A phenylalanine on one helix of the target lies amid the binding site, where a loop and a helix of the starting binder meet around its ring. The target is a bacterial acetyltransferase of the GNAT family, and the binder is a 66-residue minibinder. Every structure and binding outcome here comes from computation, not measurement.

The target's sequence is: MNLSPDIRLKRTNNTDPDFNSLVSLLDKFLQELNGEAQADYTPHNKLDYLDTAVVIYLNDKPVGCGCFKQYNDDSVEIKRMFVSPTARGNGIASGILKELELWAAEKGFKYTVLETLKTNTEAVNLYNKQNYKVIDNYGPYITLTNSVCLRKELQGIV

The binder starts as: DASAGFLNPLDGQLEPYVKNWVRRGKPAREFREVLRRFYSPRTAEAIMREARESLTPEERAIFERQ

Backbone model:
């Protein structure tokens, strides 16, 4: 009988109930902050099928997630990174990130890119420790002065 | 690692969220309480500082009321 902590990652997609349950916490957070404006963000272009999602489990409980989507020929963008506050301190965020990076490399991508708030010091510290480097803001973030964008060069597979 | 919460939850758009909060007449202390459900005290206060800086003086007066 194994009684030690059990951390497991699952590669999945955005129809997975565990992934959607974790993402719903983000939606509730944004809804509380944005109120009626968030509701006006209606779904005509929402939610393309996304088959590159990860859920991480701590003792069989889903406690974190992330996903990636192709950004350009060489890069994917990491999105939906969440870690339950109750699972803090267990390497959950770095575990999700490493699995997404490995998966992107397996698919032949050279880079992962992402955005976060400059003031989200926990996230910025994580990405710095994971060897992400600041790059010029890209895409929708170009005009957002309180965003920082980062990139990591992936090691190839085979 | 100590990371928790939504690592990129606002898509870099803090200003629209705080302006919508002010337009709804909600106080700064409740905005902080929402942040604190998911972020450390230090990160929540850094976000609050930036939120305040994105507001006009009139908006900030409303935000800081009770």
């Amino acid at each position: 009988m194994n009684l030690s902590p059990d951390i497991r990652l699952k590669r999945t997609n955005n129809t997975d109930p565990d992934f959607n349950s974790l993402v719903s916490l983000l939606d509730k957070f944004l809804q509380e902050l944005n109120g009626e404006a968030q509701a006006d963000y209606t779904p005509h272009n929402k939610l393309d099928y996304l088959d590159t999602a990860v859920v991480i489990y701590l003792n069989d409980k889903p406690v974190g997630c992330g996903c990636f989507k192709q950004y350009n020929d060489d890069s994917v963008e990491i999105k939906r990174m969440f870690v339950s506050p109750t699972a803090r301190g267990n390497g959950i965020a770095s575990g999700i990130l490493k699995e997404l990076e490995l998966w992107a490399a397996e698919k032949g991508f050279k880079y992962t890119v992402l955005e976060t708030l400059k003031t989200n010091t926990e996230a910025v510290n994580l990405y710095n420790k994971q060897n992400y480097k600041v790059i010029d803001n890209y895409g929708p973030y170009i005009t957002l002065t309180n965003s920082v964008c980062l990139r990591k060069e992936l090691q190839g597979i085979v | 690692d100590a990371s928790a919460g939504f690592l990129n939850p606002l898509d870099g758009q803090l200003e629209p969220y705080v302006k919508n909060w002010v337009r709804r007449g909600k106080p700064a202390r409740e905005f902080r309480e929402v942040l604190r459900r998911f972020y450390s005290p230090r990160t929540a206060e850094a976000i609050m500082r930036e939120a305040r800086e994105s507001l006009t003086p009139e908006e900030r007066a409303i935000f800081e009321r009770q």

Each variant carries one binder mutation and is compared with the template, the best design so far.

Judge the Val34→Leu variant: does predicted binding drop? No, it holds steady, and the template stays. On the binder's second helix, leucine rests against the target's Phe29, Glu32 and Leu33 just as valine does, so its extra carbon finds no new partner.

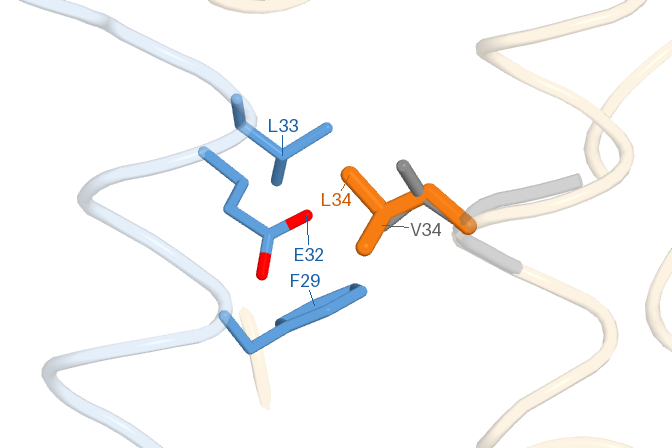
Val34→Leu beside Phe29, Glu32 and Leu33, with the old side chain gray, the new one orange and target residues blue. Only one of the repeated predictions is pictured each time, with dashes for its possible hydrogen bonds; the description keeps to bonds found in a majority of the models.

How is binding affected by Val34→Ile? It isn't, really, in the prediction. Isoleucine meets the same target residues, which suggests that this position accepts several medium-sized hydrophobic shapes. Valine stays.

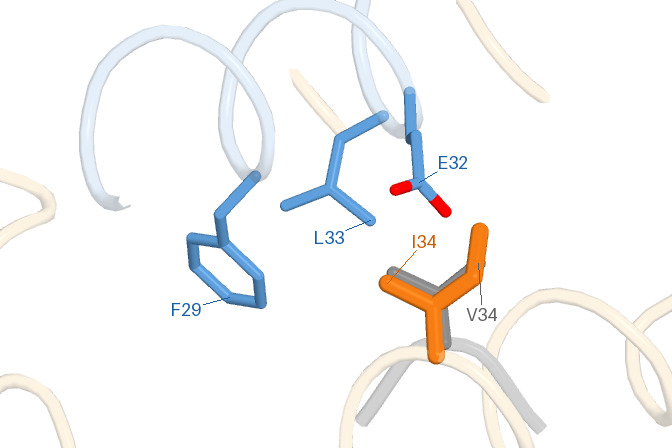
Val34→Ile with the target's Phe29, Glu32 and Leu33.

Should you worry that Leu10→Phe might wreck binding? No, it is predicted to enhance it greatly. Leucine, in the binder's opening loop, touches only the target's Leu117, whereas phenylalanine also reaches Phe29, Leu30 and Leu33. The larger ring probably helps by bridging these hydrophobic surfaces, and this variant becomes the template.

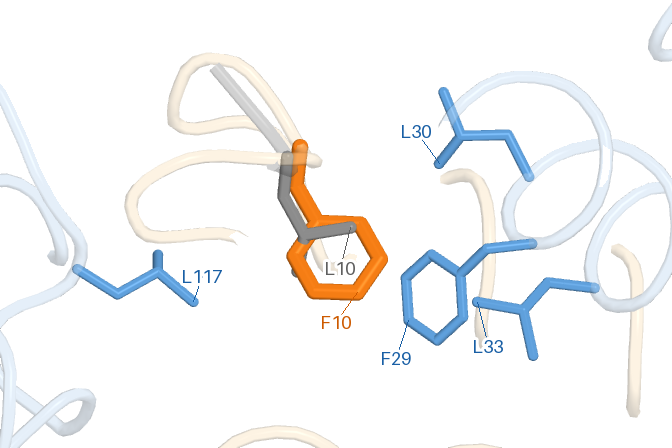
Leu10→Phe with the target's Phe29, Leu30, Leu33 and Leu117.

Consider Ala2→Ser: does predicted binding fall? No, it stays about level. Both residues hydrogen-bond to the target's Arg88 through the binder's backbone, so the added hydroxyl seems to have little to do. Alanine remains.

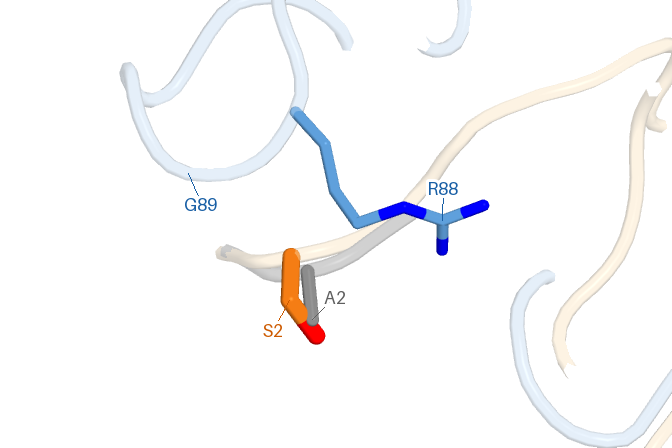
Ala2→Ser near the target's Arg88 and Gly89.

What does Ser40→Arg do to predicted binding? It improves it. Serine, in the loop after the binder's second helix, hydrogen-bonds to the target's Glu122. Arginine bonds to that glutamate through its backbone and lies against both it and the target's Arg88. The broader contact apparently outweighs bringing positive charges together, and the template takes Arg40.

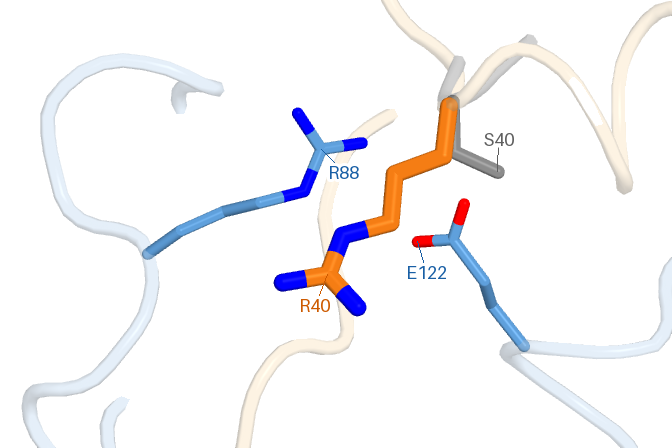
Ser40→Arg with the target's Arg88 and Glu122.

Is there reason to fear Pro16→Arg? No, it seems to leave predicted binding alone. Proline, on the binder's first helix, has no stable partner, while arginine leans on the target's Tyr41. That contact brings no clear benefit, so the template is unchanged.

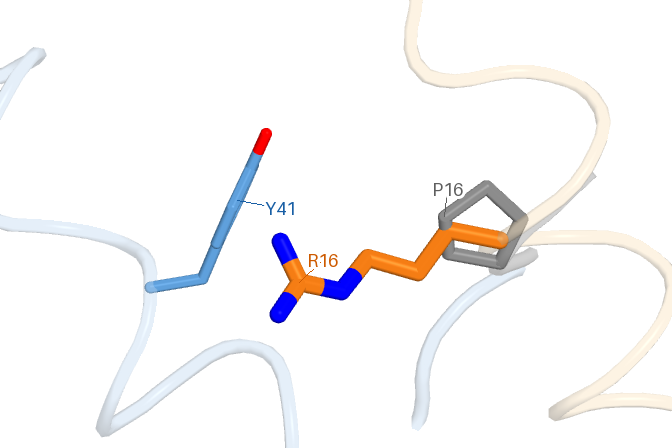
Pro16→Arg near the target's Tyr41.

Judge Ala4→Val: does predicted binding drop? Yes, sharply. Alanine nestles against the target's Val83 and Arg88, with a backbone hydrogen bond to Glu122. Valine only grazes them, and the binder's Asp1, Ala2 and Ser3 lose hydrogen bonds too. A branched side chain is probably too bulky to let the loop settle, so alanine stays.

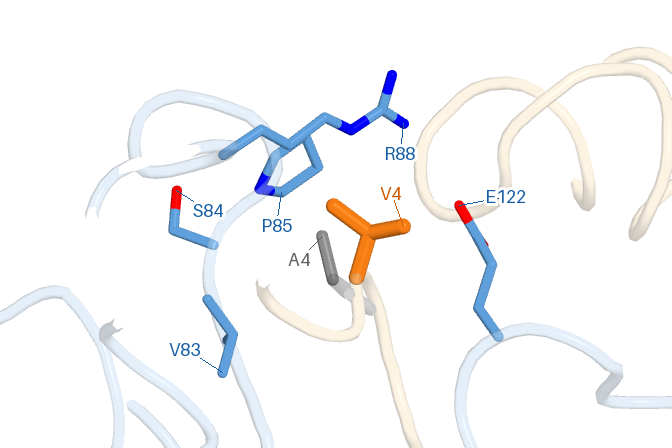
Ala4→Val with the target's Val83, Pro85, Arg88 and Glu122.

How is predicted binding affected by Gly12→Leu? Negatively. This loop glycine lightly brushes the target's Glu115, Leu117, Tyr141, Leu144 and Ser147. Leucine keeps only a faint touch on Ser147, and the binder's Asn8 loses its hydrogen bond to the target's Glu115 backbone. The loop may need glycine's flexibility, and the template keeps it.

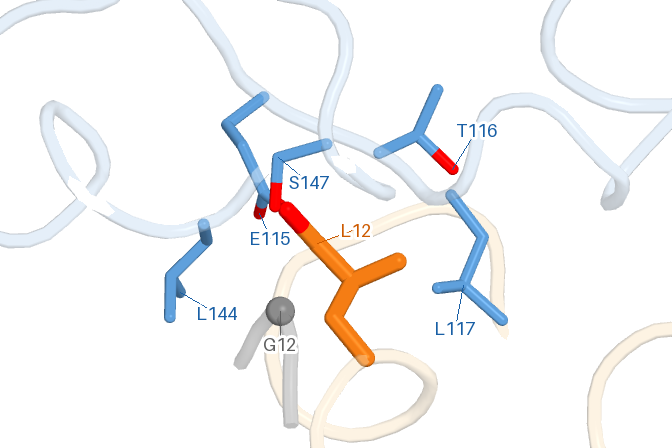
Gly12→Leu with the target's Glu115, Leu117, Leu144 and Ser147.

Should Asp1→Asn worry you? Yes, binding is predicted to worsen. At the binder's tip, aspartate hydrogen-bonds to the target's Gly89 backbone and to both the backbone and side chain of Ser94. Asparagine merely skims Gly89. Since the two are similar in shape, the negative charge likely helps anchor the tip, and aspartate is retained.

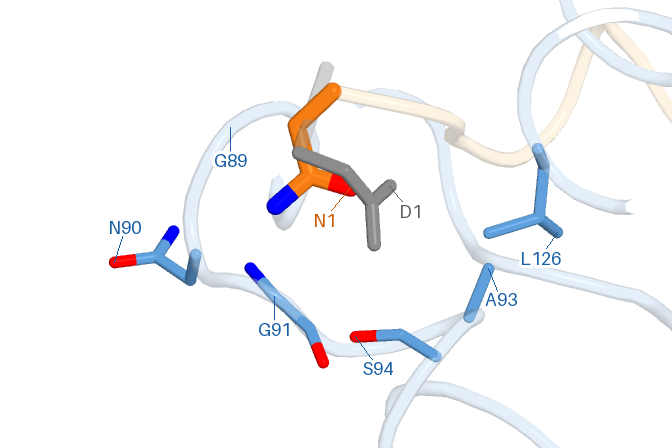
Asp1→Asn with the target's Gly89, Gly91 and Ser94.

Weigh up Phe6→Met: does predicted binding fall? Yes, it falls. Both loop residues contact the target's Leu25, Leu26, Phe29 and Phe82 and make a backbone hydrogen bond to Asn120, so the contacts don't explain the loss. A rigid ring may fill this pocket better than a flexible chain. Phenylalanine stays.

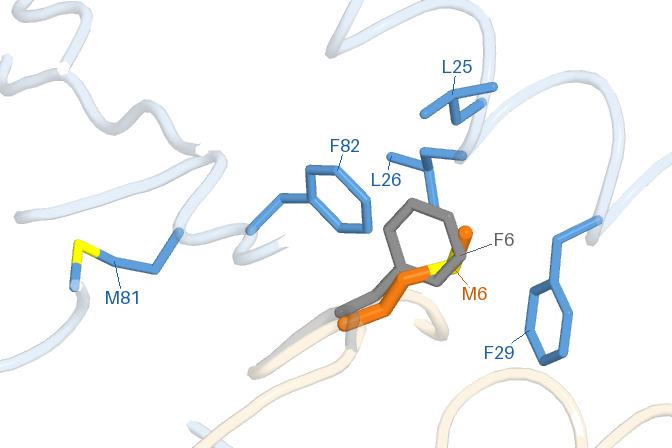
Phe6→Met among the target's Leu25, Leu26, Phe29 and Phe82.

How does predicted binding respond to Arg24→Phe? Positively. On the binder's first helix, arginine's hydrogen bond to the target's Leu33 backbone gives way to a ring resting on Ala37. Among other shifts, the binder's Asn8 gains a hydrogen bond to the target's Tyr127. Covering a small nonpolar patch may be worth more than the lost bond, and Phe24 joins the template.

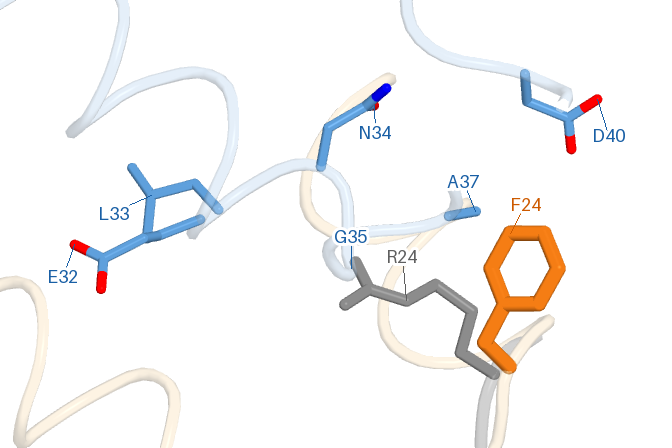
Arg24→Phe with the target's Leu33, Asn34, Gly35 and Ala37.

Should you worry about Pro16→Arg on this newer template? No, it is expected to strengthen binding. Proline scarcely reaches the target's Asn34, but arginine forms a salt bridge with the target's Asp40 and hydrogen-bonds to its backbone. Earlier the same mutation found Tyr41 instead, so replacing the binder's Arg24 may have made Asp40 a more available partner. Arg16 is carried forward.

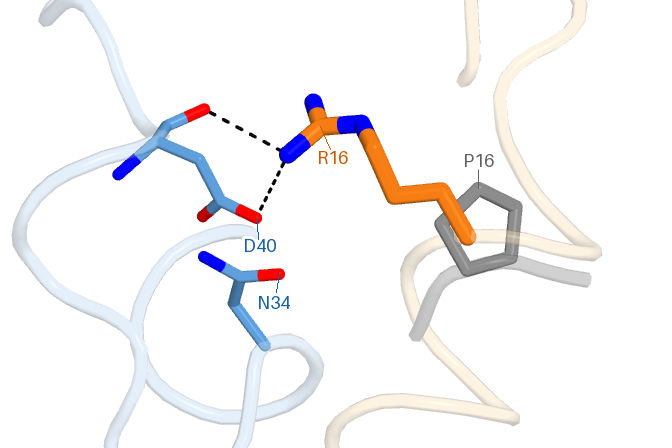
Pro16→Arg with the target's Asn34 and Asp40.

Judge Gly5→Leu: does predicted binding drop? Yes, steeply. The backbone hydrogen bond to the target's Val83 survives, but the binder's Asp1 loses its bonds to the target's Gly89 and Ser94. Making room for leucine probably displaces the tip of the loop, so glycine remains.

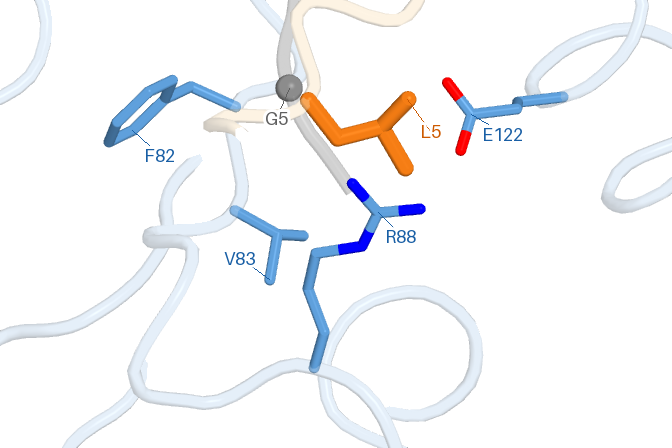
Gly5→Leu with the target's Phe82, Val83, Arg88 and Glu122.

How is predicted binding affected by Tyr17→Met? Very negatively. From the first helix, methionine keeps tyrosine's contacts with the target's Leu30, Leu33 and Asn34 and even adds Tyr41, so the local contacts don't explain the result. The ring may brace the binder's nearby loop, where Asp11 now loses its salt bridge to the target's Arg80. Tyrosine stays.

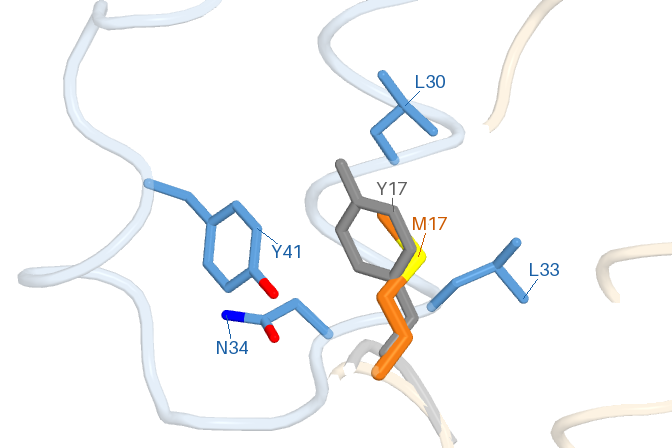
Tyr17→Met with the target's Leu30, Leu33, Asn34 and Tyr41.

Might Ser3→Trp wreck binding? Yes, it is predicted to become far weaker. Serine hydrogen-bonds to the target's Glu122 backbone, while tryptophan instead presses against Val83, Ala93, Glu122 and Ala123. The binder's Ala4 and Arg40 also lose their backbone bonds to that glutamate. Extra bulk seems a poor substitute for this polar network, and serine is kept.

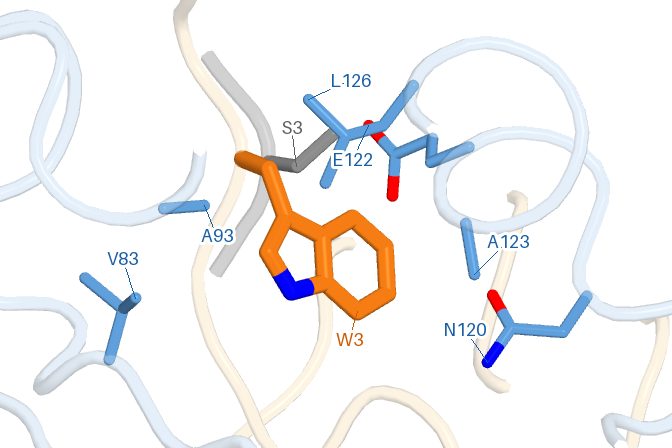
Ser3→Trp with the target's Val83, Ala93, Glu122 and Ala123.

Consider Asn20→Thr: does predicted binding decline? Yes, by a lot. Threonine, on the first helix, still touches the target's Asn34 but lacks asparagine's hydrogen bond to it, perhaps because it is too short. The binder's Asp11 also loses its salt bridge to the target's Arg80. Asparagine remains.

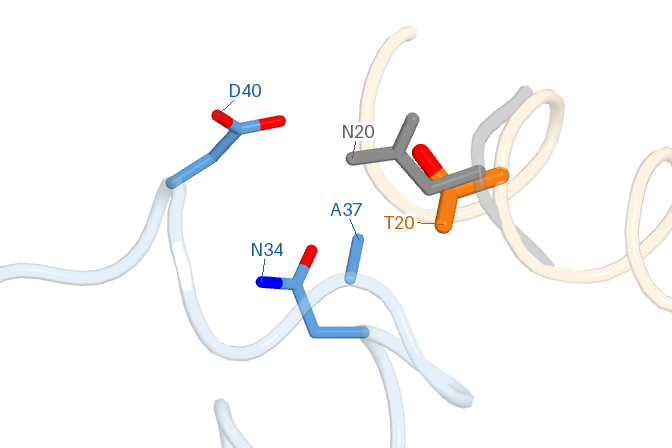
Asn20→Thr with the target's Asn34, Ala37 and Asp40.

What does Phe6→Asp do to predicted binding? It weakens it severely. The backbone bond to the target's Asn120 persists, but the contacts with Leu25, Leu26, Phe29 and Phe82 vanish, and a negative charge lands near Glu122. Binder residues nearer the tip lose hydrogen bonds as well. Aspartate probably fares worse than methionine because it abandons the hydrophobic pocket, and the template stands.

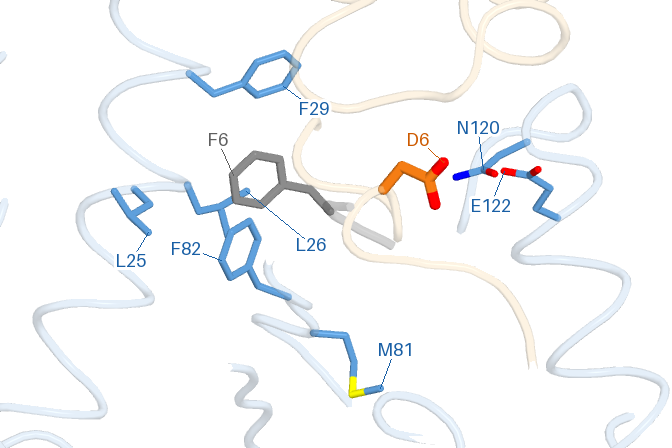
Phe6→Asp with the target's Leu25, Leu26, Phe29, Phe82, Asn120 and Glu122.

The best design overall combines Leu10→Phe, Ser40→Arg, Arg24→Phe and Pro16→Arg. Its interface is modelled with confidence, and it is predicted to bind far better than the starting design.

Its sequence is: DASAGFLNPFDGQLERYVKNWVRFGKPAREFREVLRRFYRPRTAEAIMREARESLTPEERAIFERQ

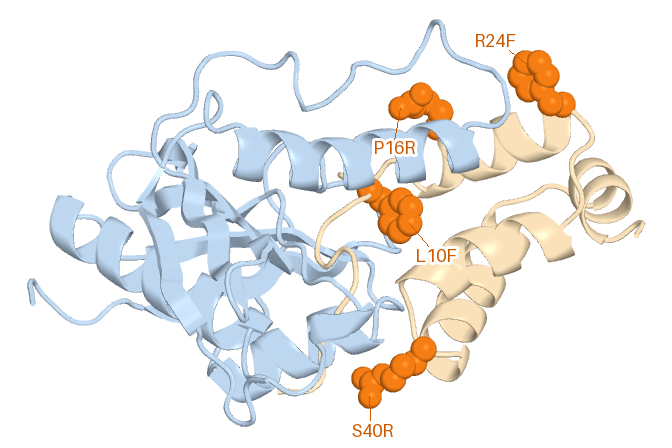
The final complex, with the target pale blue, the binder pale orange and the side chains that differ from the start as orange spheres.

What, then, does this target want? The predictions favor aromatic rings against its hydrophobic helix: the binder's Phe6 in the pocket of Leu25, Leu26, Phe29 and Phe82, its Phe10 spanning from that helix to Leu117, and its Tyr17 beside Leu30 and Leu33. Binder position 34 is more forgiving, accepting valine, leucine or isoleucine.

They also favor well-matched polar groups, pairing the binder's Asp1, Ser3, Arg16 and Asn20 with the target's Ser94, Glu122, Asp40 and Asn34, respectively. The binder's Arg40 adds contact along the target's Arg88 and Glu122, and its Phe24 covers the target's Ala37. Arg16 helps only once Phe24 is present, so a neutral mutation can deserve another try.

The predictions argue against bulk at the binder's Ser3, Ala4, Gly5 and Gly12, against a negative charge in the hydrophobic pocket, and against trading the rings of Phe6 or Tyr17 for methionine, even when the same neighbors remain in reach.